Student: The target is a MmcQ/YjbR family DNA-binding protein from Mucilaginibacter: MDTVRQIAFSFGDVEETDHFHLRALKANKKIFTTLWQQEQRIMVKLSPTDQSLFHPYDPTIFFPVPNKWGLQGCTFVDLTKVRKDMLRDVIFLAHERAFLKKEK

The starting minibinder is: QQQNEEEEEISAEERAEFEKILRKHIERLKKRKLSGAKARRIALRIARIIVRLFLHKNGNPKLEKELEKIAEKVVEEILQ

Co-folded model of the target and the binder:
């Protein structure tokens, strides 16, 4: 988890908070990542379009959350398999999404 | 029985898909009202991420330069 924190905090305007039984990373008052320490994964909030790019890249690494949040772009990332450069890129997109204006 | 060309250029359909994805990101970024320099820096970083993901789907590194040129053009068009 330290690598995830290092990456996210390097983008700026990030704080760590509690979210139910998990730790989460927040930017612009929005959670963009949750930390699933026991499963060695994170959840990142992506658009459905970005999820559709990452999922087929490697579906064993990037896969939707298995509920309505997954249909809206929430995506698990397997930290035991992901390369650091891909991890940085997916977190960067989730972080940037936290600063976008609300969409209909 | 037409064989694939040895020179691998992006198809018109693939180019349209790539541009659509990229334009969507950059138009949303433009709404953040960032300085021109910062907006361009973020847009180019997003573009490189999308180029990488799109190249992996096609499995052809020869398209990298072509996609990067397309991406820079789109960034200039939207952020001008």
């Amino acid at each position: 988890m330290d690598t995830v924190r290092q990456i996210a905090f390097s983008f700026g305007d990030v704080e760590e908070t509690d979210h139910f039984h998990l730790r989460a990373l927040k930017a612009n008052k929005k959670i963009f990542t949750t930390l699933w320490q026991q499963e060695q994964r994170i959840m990142v909030k992506l658009s459905p379009t970005d999820q559709s790019l990452f999922h087929p890249y490697d579906p064993t690494i990037f896969f939707p959350v298995p509920n309505k949040w997954g249909l809206q772009g929430c995506t698990f990332v397997d930290l035991t398999k992901v390369r650091k450069d891909m991890l940085r890129d997916v977190i960067f997109l989730a972080h940037e999404r936290a600063f976008l204006k609300k969409e209909k | 029985q037409q064989q694939n060309e040895e020179e691998e250029e992006i198809s018109a359909e693939e180019r349209a898909e790539f541009e659509k994805i990229l334009r969507k990101h950059i138009e949303r970024l433009k709404k953040r009202k960032l300085s021109g320099a910062k907006a361009r820096r973020i847009a180019l970083r997003i573009a490189r991420i999308i180029v990488r993901l799109f190249l992996h789907k096609n499995g052809n590194p020869k398209l990298e330069k072509e996609l990067e040129k397309i991406a820079e053009k789109v960034v200039e068009e939207i952020l001008q």

Tutor: Every structure and binding outcome here is computed, not measured.

Student: What about the binder swaps Ile49Leu and Arg52Tyr, in helix 2? Ile49 rests on the target's Asp89, Phe92 and Leu93, while Arg52 salt-bridges its Asp85 and Asp89.

Tutor: Predicted affinity falls. Leu49 loses the target's Phe92, and Tyr52 trades the salt bridges for contact with its Tyr57. Either change could be responsible.

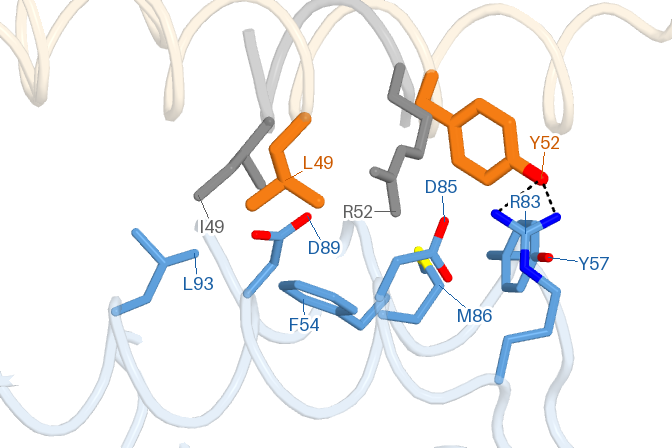
Ile49Leu and Arg52Tyr near target Tyr57, Asp89 and Leu93, with old side chains gray, new ones orange and target residues blue. Only one of the repeated predictions is pictured each time, with dashes for its possible hydrogen bonds; some don't hold up in repeat predictions, and the text doesn't count them.

Student: And Arg28Ile, Lys31Arg and Arg45Lys? In helix 1, Arg28 meets the target's Leu100 and Glu103, and Lys31 grazes its Lys101. Arg45 lies on its Phe92.

Tutor: This mutant is predicted to bind more weakly. Ile28 keeps the target's Leu100 but cannot salt-bridge Glu103, a possible cost. The other contacts change little.

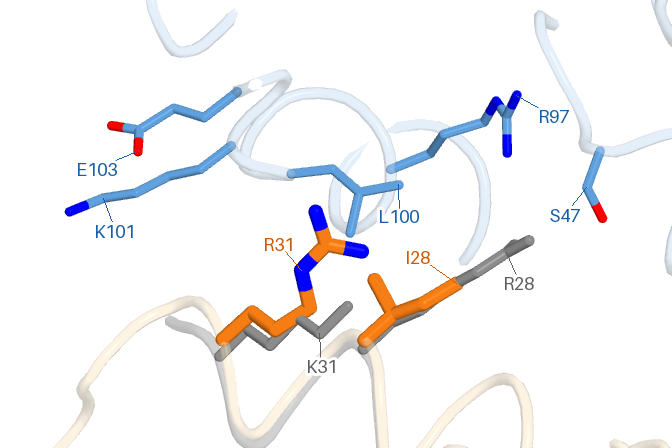
Arg28Ile and Lys31Arg near target Leu100, Lys101 and Glu103.

Student: What of Arg28Ala, Leu53Glu and His56Tyr? The binder's Leu53 nestles against the target's Leu53, Phe54 and Tyr57, and His56 hydrogen-bonds to that tyrosine's backbone.

Tutor: They are predicted to be very damaging, with no reliable binding arrangement. Putting a charge against that hydrophobic patch is a plausible cause.

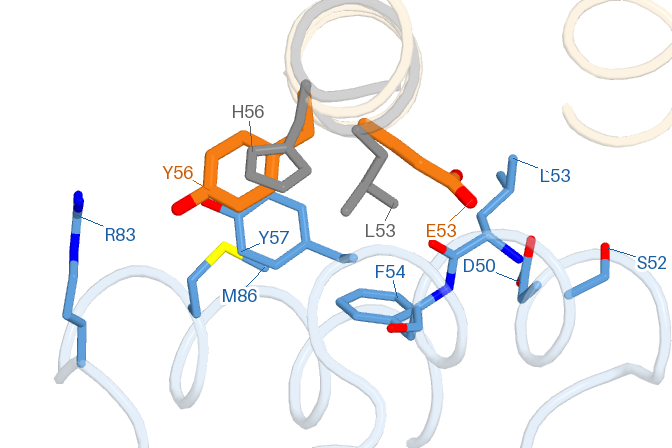
Leu53Glu and His56Tyr, overlaid on the baseline's pose, near target Leu53, Phe54 and Tyr57.

Student: How about Arg28Glu and Val74Ile? Arg28 also sits near the target's Arg97; Val74, in helix 3, is off the interface.

Tutor: Predicted affinity rises, and this becomes the baseline. Glu28 keeps the target's Leu100 and loses the Glu103 bridge, so that bridge appears dispensable. Relieving repulsion from its Arg97 may help, though Ile74 could contribute from within the binder.

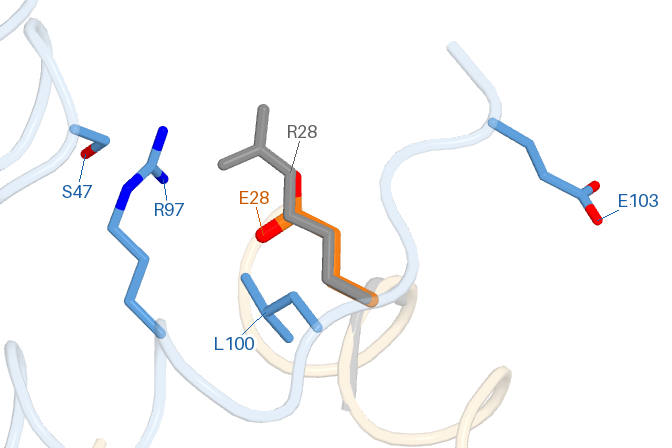
Arg28Glu near target Arg97, Leu100 and Glu103.

Student: And Ile21Leu with Glu28Asp? Ile21 touches the target's Thr49 and Leu53, and Glu28 its Leu100.

Tutor: Predicted affinity falls sharply. Leu21 loses the target's Thr49, and the shorter Asp28 no longer reaches its Leu100. Shape and reach probably matter alongside charge.

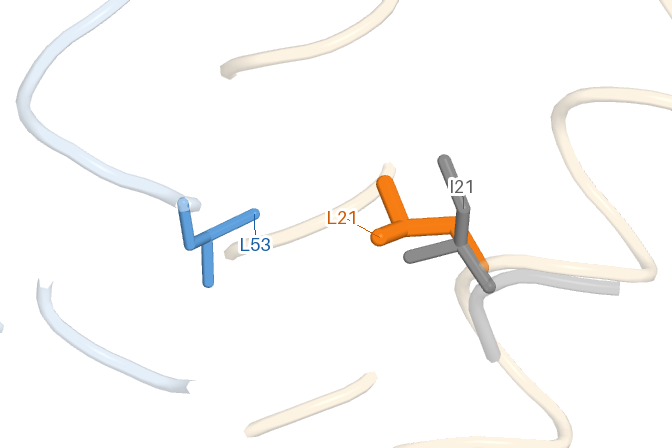
Ile21Leu by target Leu53, with the old binder overlaid on the new pose.

Student: What about His25Val, Leu53Val and His56Trp? His25 hydrogen-bonds to the target's Asp50, and the other two share its Tyr57.

Tutor: They are predicted to diminish binding greatly. Val53 stays on the patch, but Val25 loses the hydrogen bond and Trp56 moves to the target's Arg83 and Met86. The binder's Ile21 and Glu28 lose their packing, suggesting that helix 1 shifts.

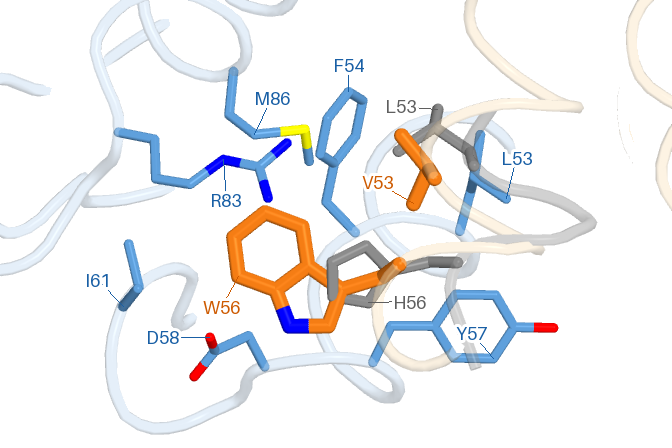
Leu53Val and His56Trp near target Phe54, Tyr57, Arg83 and Met86.

Student: Suppose Ile49Leu and Arg52Tyr come with Leu53Tyr, changing the contacts with the target's Phe92, Asp89 and Phe54?

Tutor: The mutant is predicted to bind far more weakly, and its placement is uncertain. The first two swaps cost less on the earlier baseline, so Tyr53 may crowd the patch.

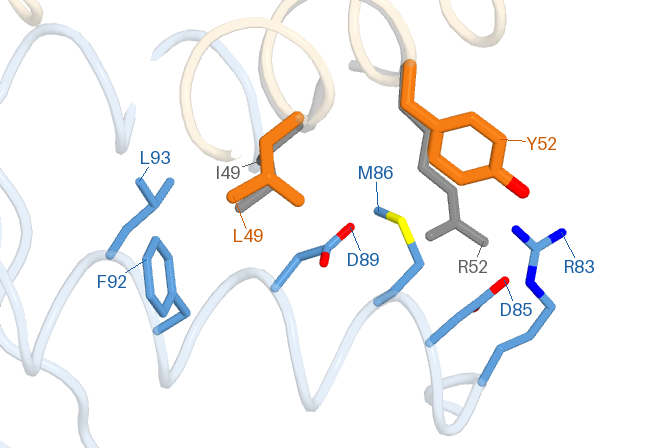
Ile49Leu and Arg52Tyr, overlaid on the baseline's pose, near target Asp85, Asp89 and Phe92.

Student: And Glu28Arg, Lys31Arg and Leu53Gln? Glu28 touches the target's Leu100, Lys31 has no lasting partner, and Leu53 covers the hydrophobic patch.

Tutor: The set is predicted to be severely damaging. Arg28 turns to the target's Ser47 and Asp50, and Arg31 brushes its Glu103. Gln53 keeps leucine's neighbors, but a polar amide probably suits them poorly.

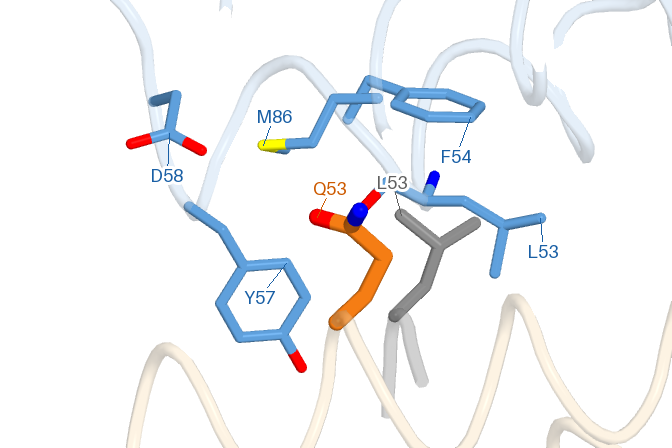
Leu53Gln against target Leu53, Phe54 and Tyr57.

Student: What about Lys31Arg, Arg52Asp and Lys57Ile? Lys31 is unpaired, Arg52 bridges the target's Asp85 and Asp89 near its Arg83, and Lys57 grazes its Pro56.

Tutor: They are predicted to boost binding, and all three enter the baseline. Arg31 salt-bridges the target's Glu103, while Ile57 and the unchanged Ile50 settle on its Leu53. Asp52 has no stable partner. Added hydrophobic cover and less repulsion from the target's Arg83 may outweigh the lost bridges, but no swap is isolated.

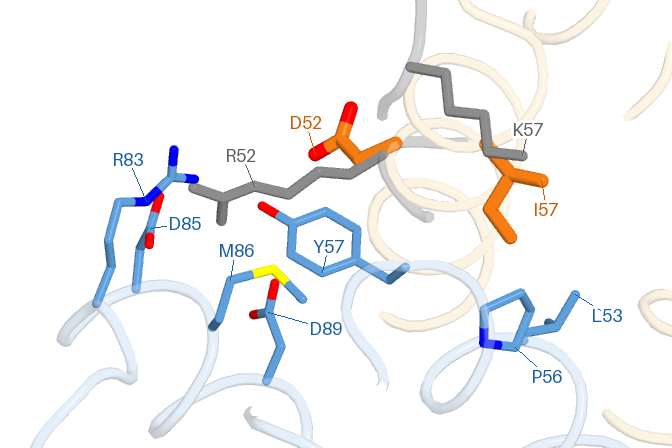
Arg52Asp and Lys57Ile near target Leu53, Pro56, Arg83 and Asp85.

Student: How do Lys24Gln and His25Lys fare? Lys24 is now free, and His25 bonds to the target's Asp50.

Tutor: Predicted affinity falls. Gln24 skims the target's Thr49, and Lys25 salt-bridges its Asp50. Perhaps a flexible lysine fits there less well than the compact ring.

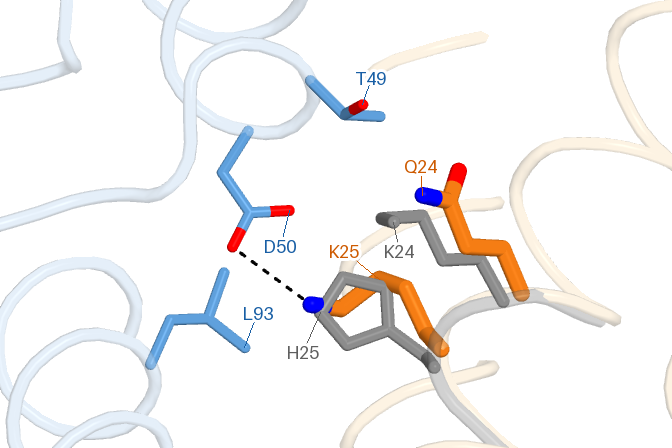
His25Lys and Lys24Gln near target Thr49 and Asp50.

Student: And His25Lys with Gln2Gly and Phe54Leu? Gln2 sits in an unengaged loop, and the binder's Phe54 just brushes the target's Leu53.

Tutor: Predicted affinity drops steeply. Lys25 again pairs with the target's Asp50. Leu54 presses on its Leu53 while Ile57 loses that contact, possibly a poor exchange.

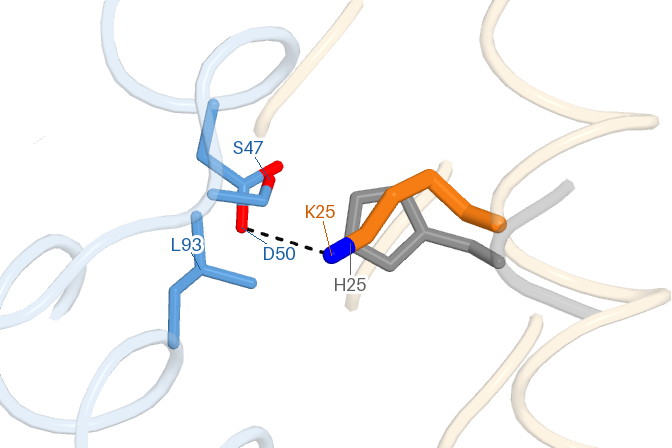
His25Lys near target Ser47, Asp50 and Leu93.

Student: What of Arg45Ala, Ile49Val and Leu53Met? Arg45 and Ile49 share the target's Phe92, and Leu53 sits on the patch.

Tutor: They are predicted to be highly damaging, leaving no dependable model of the complex. Shortening two side chains may uncover the target's Phe92, and methionine may fit the patch differently.

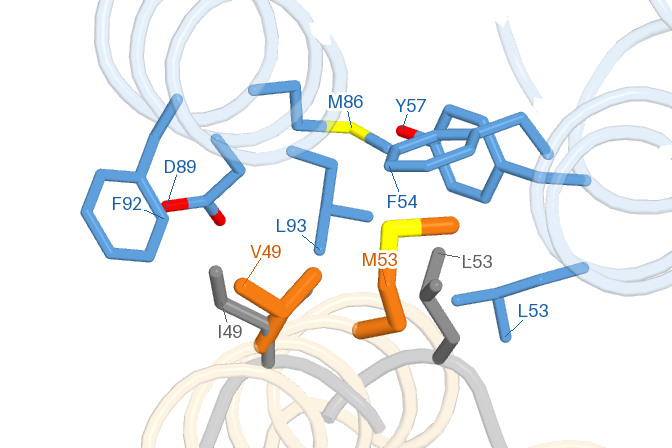
Ile49Val and Leu53Met near target Phe54, Tyr57 and Phe92.

Student: And Ala12Pro with Lys73Glu? Neither position, in helices 1 and 3, touches the target.

Tutor: Both together are predicted to be tolerated, with the baseline unchanged. They stay off the interface, and proline is probably harmless so near a helix's start.

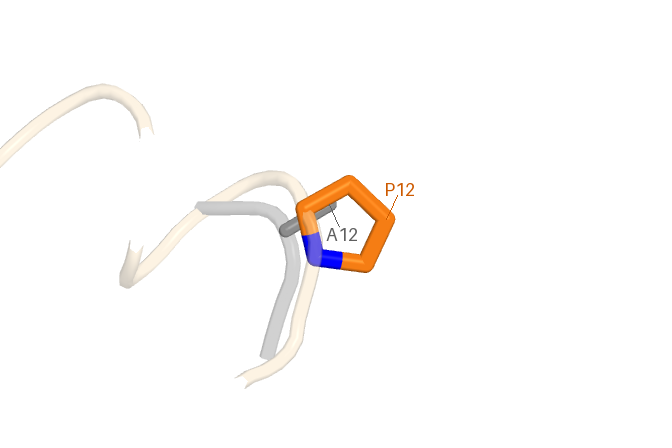
Ala12Pro, with no target residue close enough to draw.

Student: How about Arg45Phe, Leu53Trp and His56Met, at the contacts with the target's Phe92, Phe54 and Tyr57?

Tutor: Binding is predicted to be much weaker, with no trustworthy pose. Tryptophan may be too bulky for the patch, though its companions could share the blame.

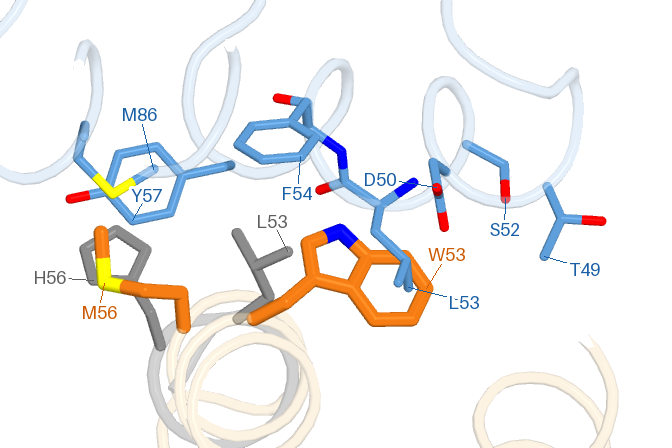
Leu53Trp and His56Met, overlaid on the baseline's pose, near target Leu53, Phe54 and Tyr57.

Student: And Lys24Gln with Leu44Arg? Neither old residue holds a target contact.

Tutor: Predicted affinity is about level, so the baseline stays. Gln24 hydrogen-bonds to the target's Thr49, and Arg44 remains free. This points to His25Lys as the costly swap in the earlier pairing with Lys24Gln.

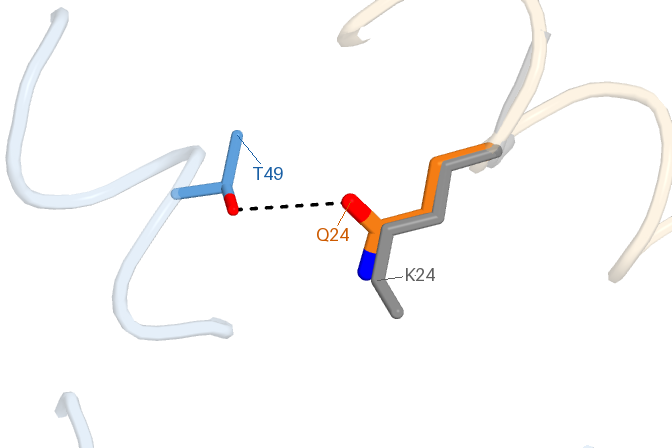
Lys24Gln beside target Thr49.

Student: What about His25Asn, Ile42Trp and Ile57Arg? The old residues meet the target's Asp50, Glu96 and Leu53, respectively.

Tutor: They are predicted to diminish binding drastically, and no convincing arrangement emerges. Trp42 may be too large, and Arg57 puts charge where there was hydrophobic packing.

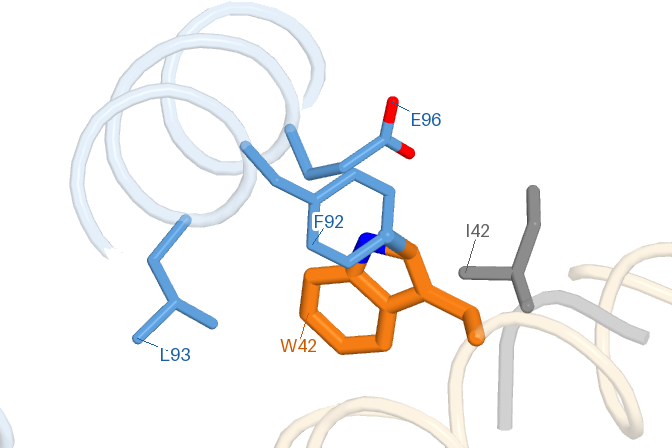
Ile42Trp near target Phe92, Leu93 and Glu96.

Student: And Ile42Leu, Arg45Leu and Ile50Lys, which replace contacts with the target's Glu96, Phe92 and Leu53?

Tutor: Predicted affinity falls a long way. Both leucines lie on the target's Phe92. Lys50 pairs with its Asp50, while His25 switches to its Glu96. The new salt bridge seems to come at the expense of better contacts.

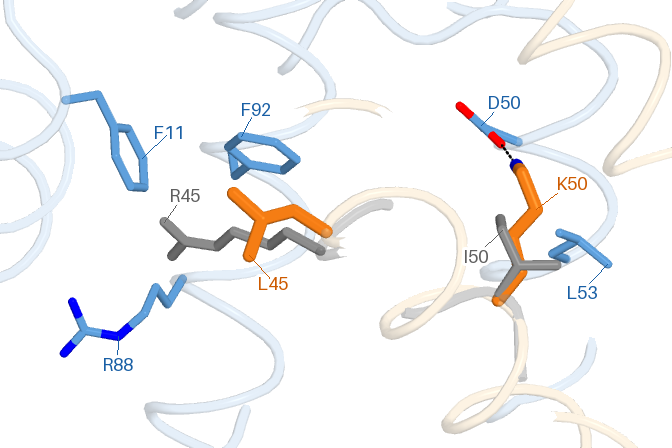
Arg45Leu and Ile50Lys near target Asp50, Leu53 and Phe92.

Student: What about Phe54Leu with Glu64Lys? The binder's Phe54 lightly touches the target's Leu53, and Glu64 touches no target residue.

Tutor: This mutant is predicted to bind much more weakly, despite a new bridge from Arg48 to the target's Asp89. Again Leu54 meets the target's Leu53 and Ile57 loses it. Phe54Leu is common to both large losses, so the ring may support the binder's local shape.

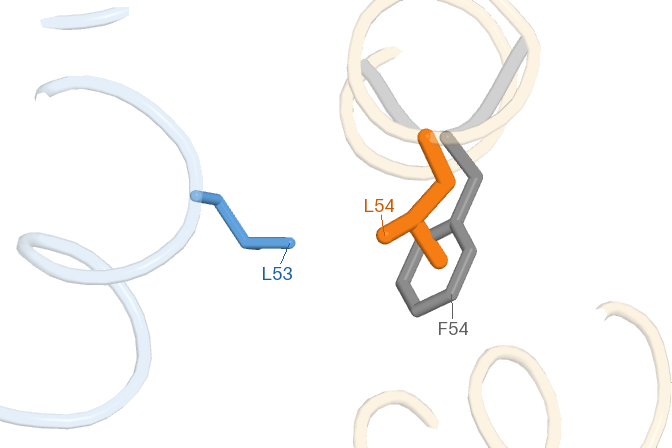
Phe54Leu beside target Leu53.

Student: And Ile42Ala, Ile49Val and Leu53Ile? The old residues touch the target's Glu96, Phe92 and hydrophobic patch, respectively.

Tutor: They are predicted to be very damaging. Ala42 loses contact, Val49 keeps its partners, and Ile53 trades the target's Tyr57 for Asp89. Smaller or differently branched side chains probably fit less snugly.

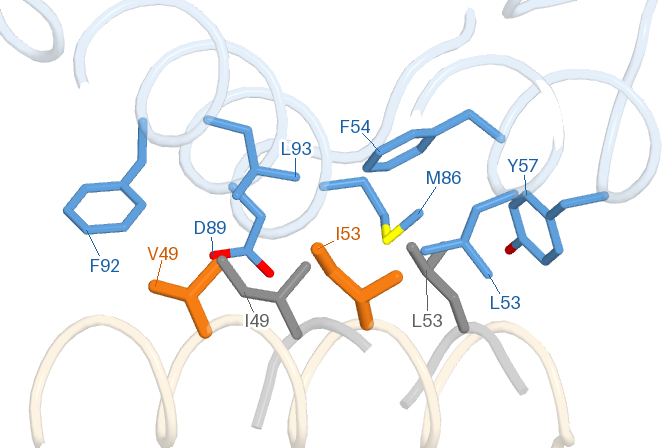
Leu53Ile and Ile49Val near target Tyr57, Asp89 and Phe92.

Student: Which design comes out best?

Tutor: The one carrying Arg28Glu, Lys31Arg, Arg52Asp, Lys57Ile and Val74Ile, predicted to bind far more tightly than the start: QQQNEEEEEISAEERAEFEKILRKHIEELKRRKLSGAKARRIALRIARIIVDLFLHINGNPKLEKELEKIAEKIVEEILQ

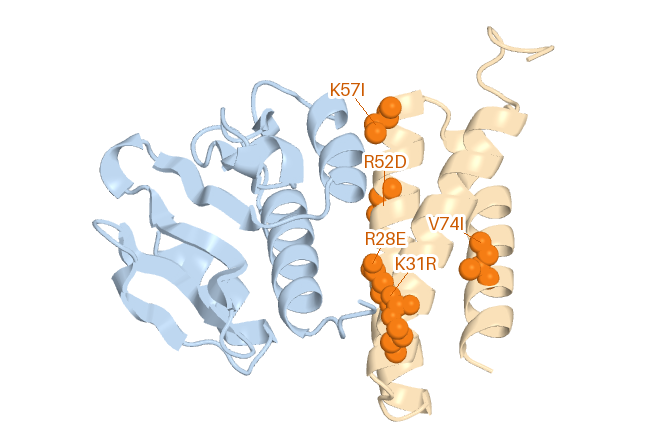
The final complex, target pale blue and binder pale orange, with changed side chains as orange spheres.

Student: So what does this target want?

Tutor: The predictions favor hydrophobic cover over its Leu53, Phe54 and Tyr57. The binder's Leu53 is central, helped by Ile21, Ile50, His56 and Ile57, and probably supported by its own Phe54. Every mutant replacing that leucine fares far worse, though each carries other swaps. Further along, the predictions favor Ile49 on the target's Phe92 and Leu93, with Arg45 on Phe92 and Ile42 on Glu96.

On helix 1, they favor histidine at 25 for the target's Asp50, glutamate at 28 to reach its Leu100, and arginines at 31 and 32 for its Glu103 and Glu96. They disfavor polar, bulky or shortened residues at the hydrophobic contacts, and salt bridges gained by giving up a snug fit.